The target is a head decoration protein from Actinomycetes: MTDISVVSTGYQVENRSWLISAHGTDPGTNPSVVLDLSKFTAGTHFPNGFIPSGIALGKVTATGLYGPYDNTATDGRETAAGHLFSTLGVRTGQTKVGGALVVHGFIRESKLPFTIDTAGKTDLKSSIIYS

The starting design is a 65-residue minibinder: SREELEIKLQMFQELQGMYQELQQRYQELMTSGNGTPEEMQELMEDMQEIQRMMQKAQEMIMELQ

Here is the predicted structure of the unmutated complex.
């Protein structure tokens, strides 16, 4: 498995091809978040049991937990907060899972597992540039 | 704001570094003759992608000034 650093070590071919580089260059600087799995739809977001890295996330205002970015939501997820850094497995009955959030960096939009609309990209334009 | 401008300037500098590294890699493969056509095409596409992102970053910097 090659490193995500496409410029210095060659090309990444793994499930994180959507990420050119997180700002600050070290994935360990991404904030930790907890996902509220009740906000995800199994058949859409993890049909194979995994939430794919790169999915855009929004913060549920009432709980501080994260769910999928959804511009039509009214619970806070209508504002994009960042992109999930690592693919996460979901077990039957699980209600929460920890992850890391990419909040700054350079993203290949065409490689994202779910599209992010213009409103979502605008929410993150201060810290993320999409190709 | 000043914070937003500083972030965009750092992002632009990072993109410049990536572009320079890709240019160096391209020249190394050209000089050695070890680059396959597929590898050389991927490098060109990556450089074009970085260049487009640099243009976006520069535009954002101009708007913040």
């Amino acid at each position: 498995m090659t490193d995500i650093s496409v410029v210095s070590t060659g090309y990444q071919v793994e499930n994180r091809s959507w990420l050119i580089s997180a700002h600050g260059t070290d994935p360990g600087t991404n904030p930790s978040v907890v996902l509220d799995l009740s906000k995800f739809t199994a058949g859409t977001h993890f049909p194979n049991g995994f939430i794919p890295s790169g999915i855009a996330l929004g913060k549920v205002t009432a709980t501080g937990l994260y769910g999928p970015y959804d511009n039509t939501a009214t619970d806070g997820r209508e504002t994009a907060a960042g992109h999930l850094f690592s693919t996460l497995g979901v077990r039957t009955g699980q209600t929460k899972v920890g992850g890391a959030l990419v909040v700054h960096g350079f993203i290949r939009e065409s490689k994202l597992p779910f599209t992010i609309d213009t409103a979502g990209k605008t929410d993150l334009k201060s810290s993320i540039i999409y190709s | 704001s000043r914070e937003e401008l500083e972030i965009k300037l750092q992002m632009f500098q990072e993109l410049q570094g990536m572009y320079q590294e890709l240019q160096q890699r391209y020249q190394e493969l050209m000089t050695s003759g070890n680059g396959t056509p597929e590898e050389m095409q991927e490098l060109m596409e990556d450089m074009q992608e970085i260049q487009r992102m640099m243009q976006k970053a520069q535009e954002m910097i101009m708007e913040l000034q």

The site combines a hydrophobic patch, formed by target I20, F106 and I129, with a polar edge around target R108 and S131. Two binder helices lie against it. All structures and binding outcomes here are computed, not measured. Each round changes the baseline, meaning the best design so far.

## Round 1: E14→S

Binder E14, on helix 1, rests against target F106. Does E14→S make a weaker binder? Yes, the prediction is weaker, with no reliable placement. Serine is probably too short to cover the ring.

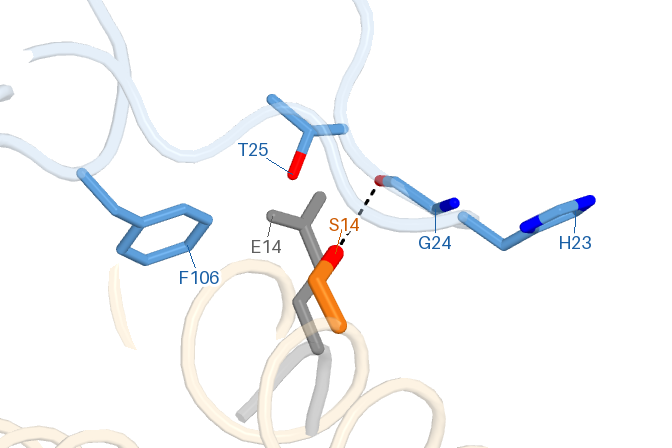
E14→S, with the old side chain gray, the new one orange, and target H23, G24, T25 and F106 blue. Each close-up shows one of several predicted models, with close polar atoms joined by dashes; a bond that most other predictions lack is treated as absent in the text.

## Round 2: E42→L and D46→F

On binder helix 2, E42 has no steady target contact, while D46 forms a salt bridge with target R108. Do E42→L and D46→F tighten or loosen the modelled complex? They loosen it greatly, leaving its arrangement uncertain. Removing negative charge near R108 may be responsible, though neither change is tested alone.

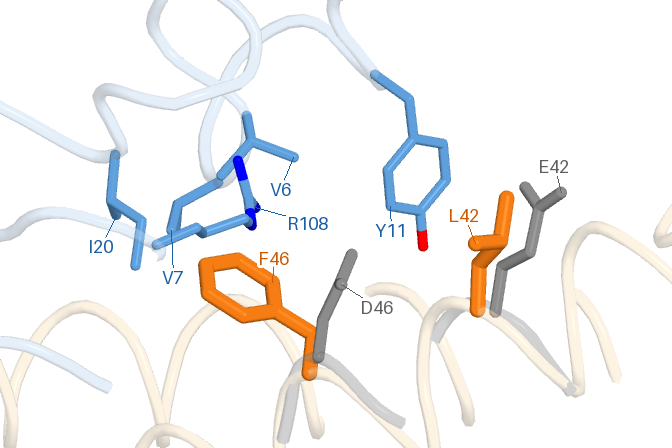
D46→F and E42→L laid onto the earlier pose, with target Y11, I20 and R108.

## Round 3: E14→N

Binder E14 still lies against target F106. How does E14→N affect predicted binding? It suffers badly, and no dependable pose emerges. Like serine, asparagine is shorter than glutamate and may put polar atoms where the ring prefers carbon.

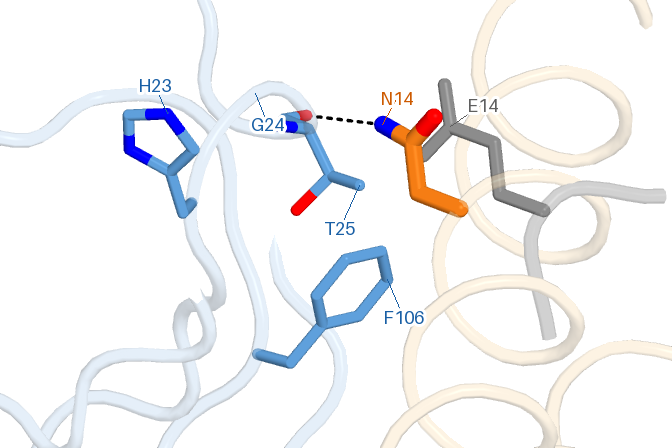
E14→N with target H23, G24, T25 and F106.

## Round 4: K56→A

Binder K56, on helix 2, leans on target I129 and hydrogen-bonds to the backbone of target Y130. Does K56→A impair binding? Yes, predicted binding is impaired and the pose is unclear. Alanine lacks both the reach and the amino group that these contacts presumably need.

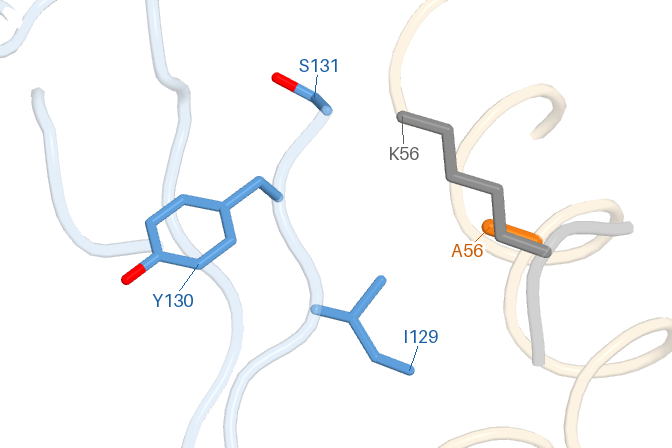
K56→A with target I129, Y130 and S131.

## Round 5: L15→M

Binder L15, on helix 1, presses against target F106. Does L15→M weaken binding? Yes, it is computed to be weaker, without a trustworthy placement. Both residues are hydrophobic, so leucine's branched, less flexible shape may be what matters.

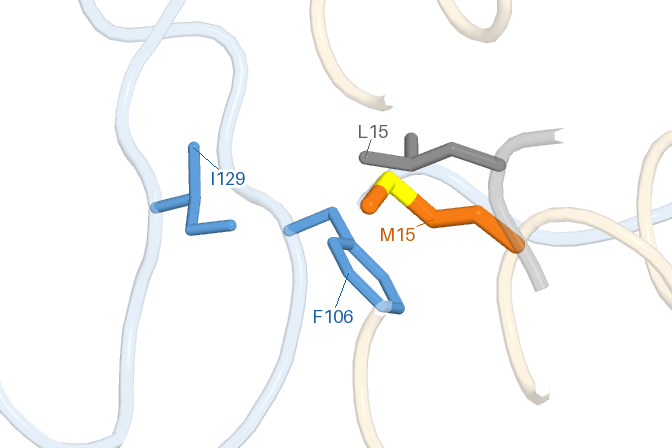
L15→M with target F106 and I129.

## Round 6: E21→K

Binder E21, on helix 1, makes no lasting target contact. Does E21→K tighten or loosen the modelled complex? Neither; it stays about the same, and the starting design remains the baseline. The lysine only grazes target H23, G24 and T25, apparently too lightly to matter.

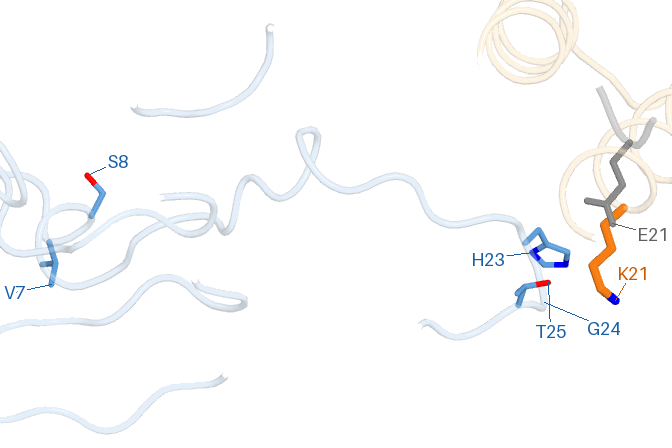
E21→K with target H23, G24 and T25.

## Round 7: I7→M and E49→D

Binder I7, on helix 1, brushes target S126. Binder E49, on helix 2, touches target I20, R108 and S131, with a salt bridge to R108 and a hydrogen bond to S131. What do I7→M and E49→D do to binding? It is predicted to improve, and both enter the baseline.

M7 skims target H104 and S126, while D49 keeps the salt bridge and rests on S131. These contacts do not explain the gain, and neither change can claim it alone.

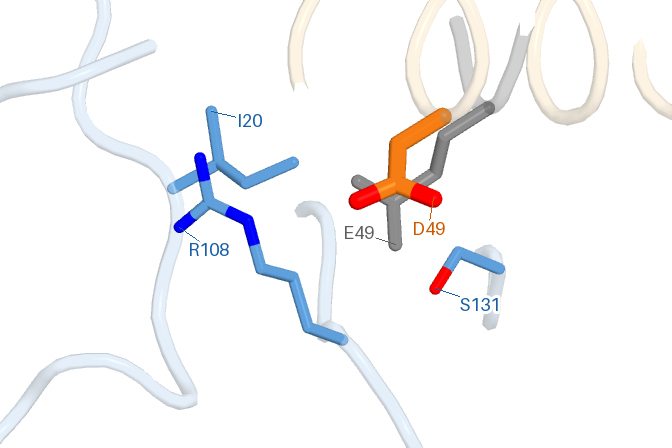
E49→D with target I20, R108 and S131.

## Round 8: E39→M and L43→Y

Binder E39 and L43, on helix 2, have no consistent target partners. Do E39→M and L43→Y impair binding? No, predicted binding is essentially intact, and the baseline stays. The new side chains do not engage the target steadily either, which probably explains why.

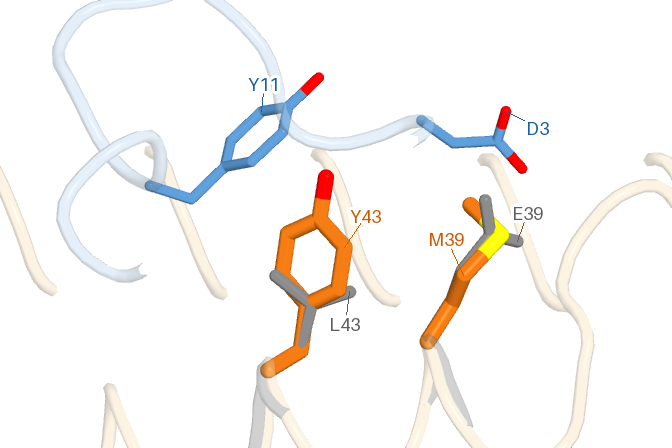
L43→Y and E39→M, with the old binder laid onto the new pose, beside target D3 and Y11.

## Round 9: K8→Y and D49→E

Binder K8, on helix 1, hydrogen-bonds to the backbone of target K125 and S126 and lies against S126. Binder D49 pairs with target R108 and touches S131. Do K8→Y and D49→E make a weaker binder? Yes, the prediction is weaker, and both are dropped.

Y8 retains only the K125 hydrogen bond, while touching target S126 and I129. E49 keeps the salt bridge, lies against R108 and S131, and regains its hydrogen bond to S131. The cost could come from the lost backbone bond, the longer acid, or both.

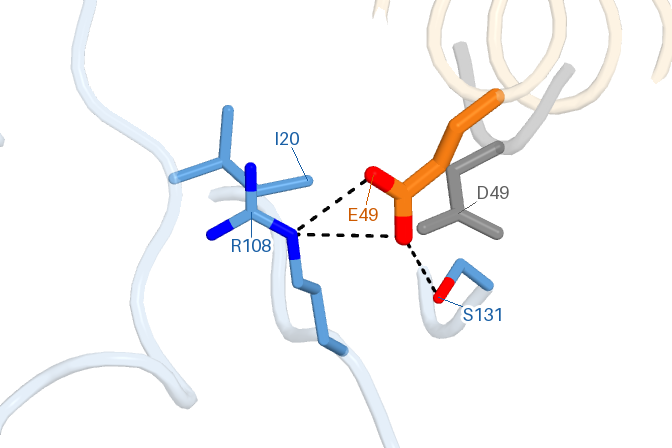
D49→E with target I20, R108 and S131.

## Round 10: E28→Q

Binder E28, on helix 1, sits away from the interface. Does E28→Q tighten or loosen the modelled complex? Neither appreciably, so the baseline holds. Glutamine also finds no steady partner, suggesting that this charge matters little.

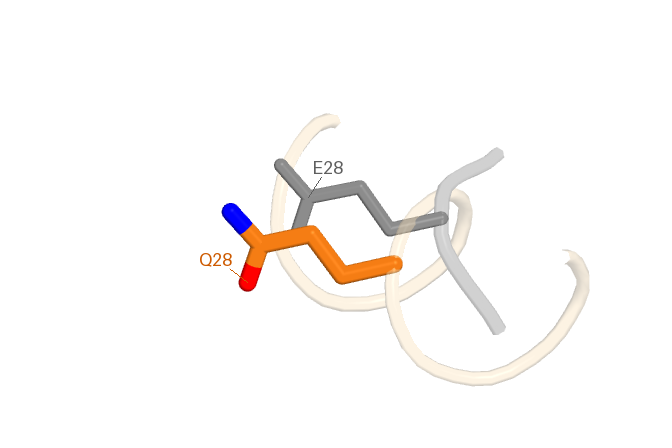
E28→Q, with no target residue close enough to draw.

## Round 11: M11→V

Binder M11, on helix 1, nestles against target F106, S127, I128 and I129. What is the effect of M11→V? Predicted binding suffers severely, and the binder cannot be placed with confidence. Valine probably falls short of the surface that methionine reaches.

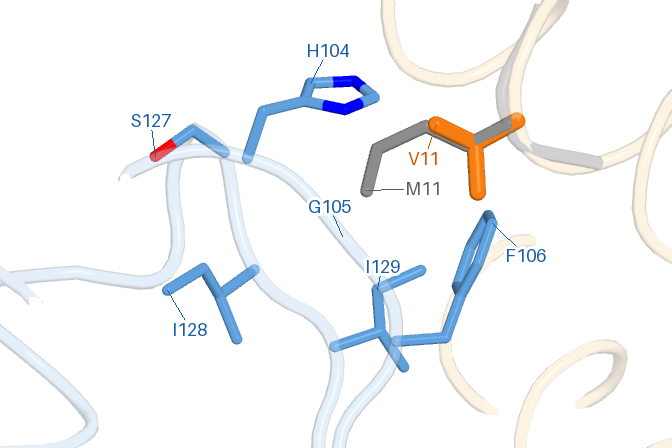
M11→V laid onto the earlier pose, with target F106, S127, I128 and I129.

## Round 12: M11→T

The baseline keeps M11 against target F106 and S127 through I129. Does M11→T impair binding? Yes, the computed loss is large, with no settled pose. Threonine shares valine's short, branched shape, again suggesting a need for length and flexibility.

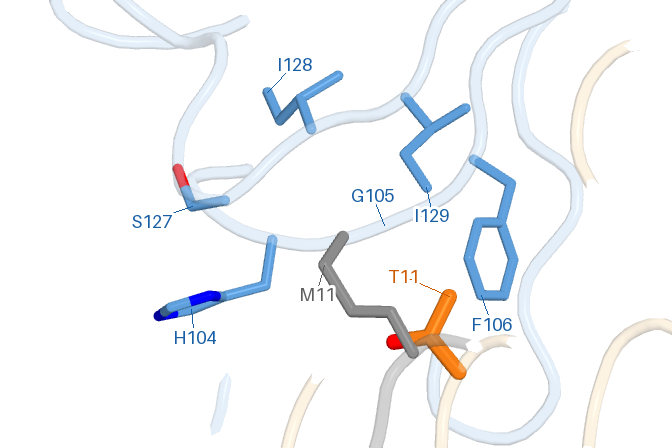
M11→T with target F106, S127, I128 and I129.

## Round 13: D46→E

Binder D46 holds a salt bridge to target R108. Does D46→E make a weaker binder? No, it is predicted to be much stronger and becomes the baseline.

E46 lies against R108 instead of forming that bridge. Binder E45 gains a salt bridge to target K111, binder M53 gains contact with target I107 and R108, and binder K56 loses contact with target I129. The longer side chain may let helix 2 settle more favourably.

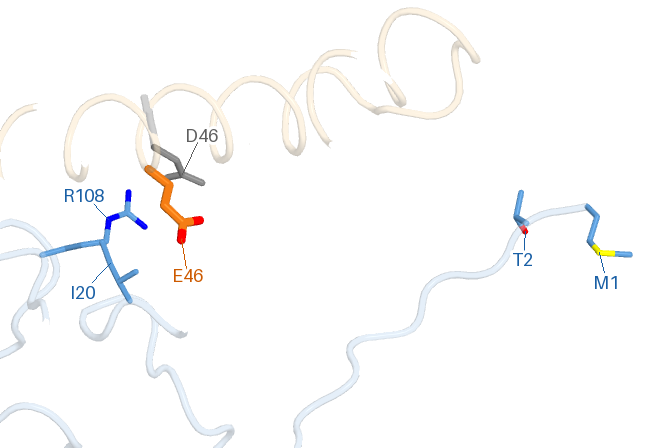
D46→E with target I20 and R108.

## Round 14: L15→H

Binder L15 sits against target F106. Does L15→H tighten or loosen the modelled complex? It loosens it sharply, leaving no reliable pose. A flat, polar ring seems a poor substitute for leucine on this hydrophobic patch.

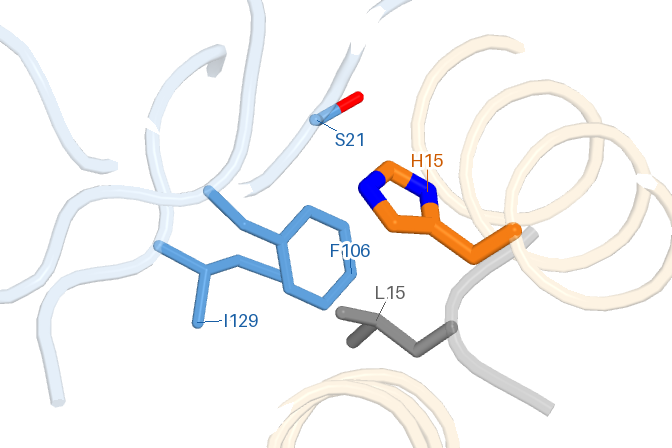
L15→H with target S21, F106 and I129.

## Round 15: M18→F

Binder M18, on helix 1, touches target I20, A22 and F106. How does M18→F affect binding? Predicted binding improves, and F18 joins the baseline. It keeps I20 and F106 but loses A22, while binder E46 gains contact with I20. The rigid ring may fit this hydrophobic surface more snugly.

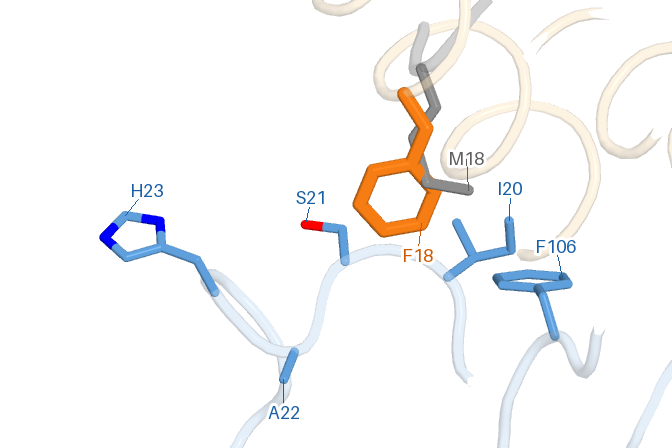
M18→F with target I20, A22 and F106.

## Round 16: L15→Y and D49→S

Binder L15 contacts target F106, while binder D49 touches target R108 and S131 and forms a salt bridge with R108. Do L15→Y and D49→S impair binding? Yes, predicted binding is greatly impaired and the placement is uncertain. Tyrosine may crowd the patch and serine cannot form a salt bridge, but their effects cannot be separated.

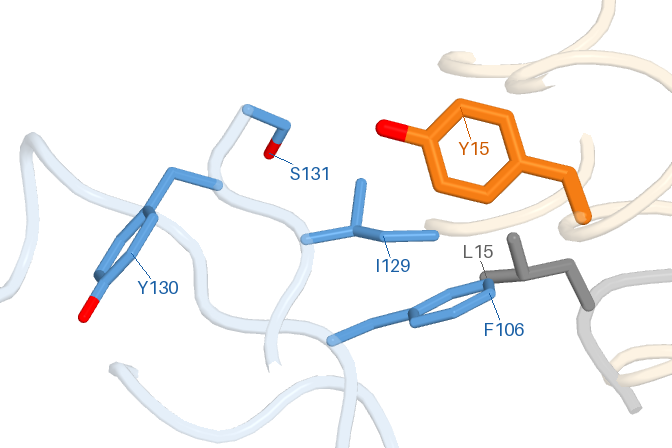
L15→Y with target F106, I129, Y130 and S131.

## Round 17: E46→D

Binder E46 now rests on target I20 and R108. Does E46→D weaken binding? Yes, it is predicted to be far weaker, so E46 stays.

D46 recovers the salt bridge to R108, but binder E42 loses its bridges to target R108 and K111, and binder I50 loses contact with I20. As in round 13, side-chain length here appears to affect how the surrounding helix sits.

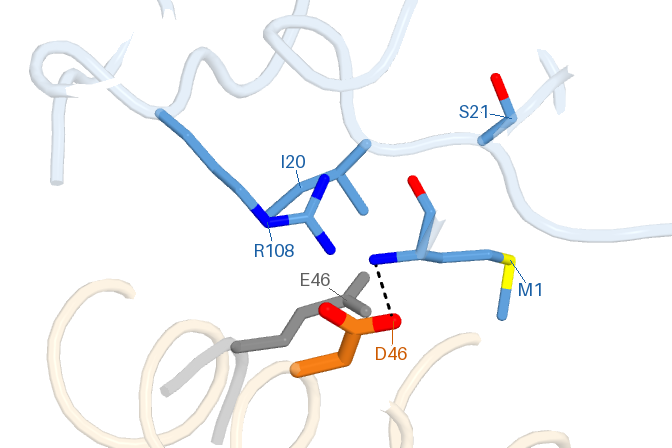
E46→D with target I20, S21 and R108.

## What this target wants

The best design carries I7→M, M18→F, D46→E and E49→D, and is predicted to bind far better than the start: SREELEMKLQMFQELQGFYQELQQRYQELMTSGNGTPEEMQELMEEMQDIQRMMQKAQEMIMELQ

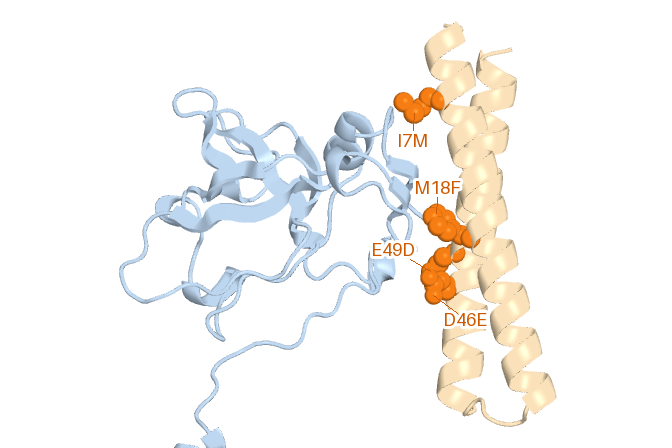
The final complex, with the target pale blue, the binder pale orange and side chains that differ from the start as orange spheres.

The predictions favour hydrophobic cover over target I20, F106 and I129. On the binder, that means a long methionine at 11, leucine at 15 and phenylalanine at 18, with glutamate at 14 lying alongside F106. Binder I50 and M53 also cover the patch, though neither is varied. Binder K8 and K56 hydrogen-bond to the target backbone, and the evidence for keeping K56 is the more direct.

Near target R108 and K111, the predictions favour acidic binder residues. E42 bridges to both, D49 pairs with R108, and position 46 does much better with glutamate than with aspartate. Support for E42, D49 and M7 is less certain, since those positions change only in pairs.

The predictions argue against shortening binder residues 11, 14, 46 or 56, replacing L15 even with methionine, and probably removing the acids facing R108. The changes tried at binder positions 21, 28, 39 and 43, outside the main interface, make little predicted difference.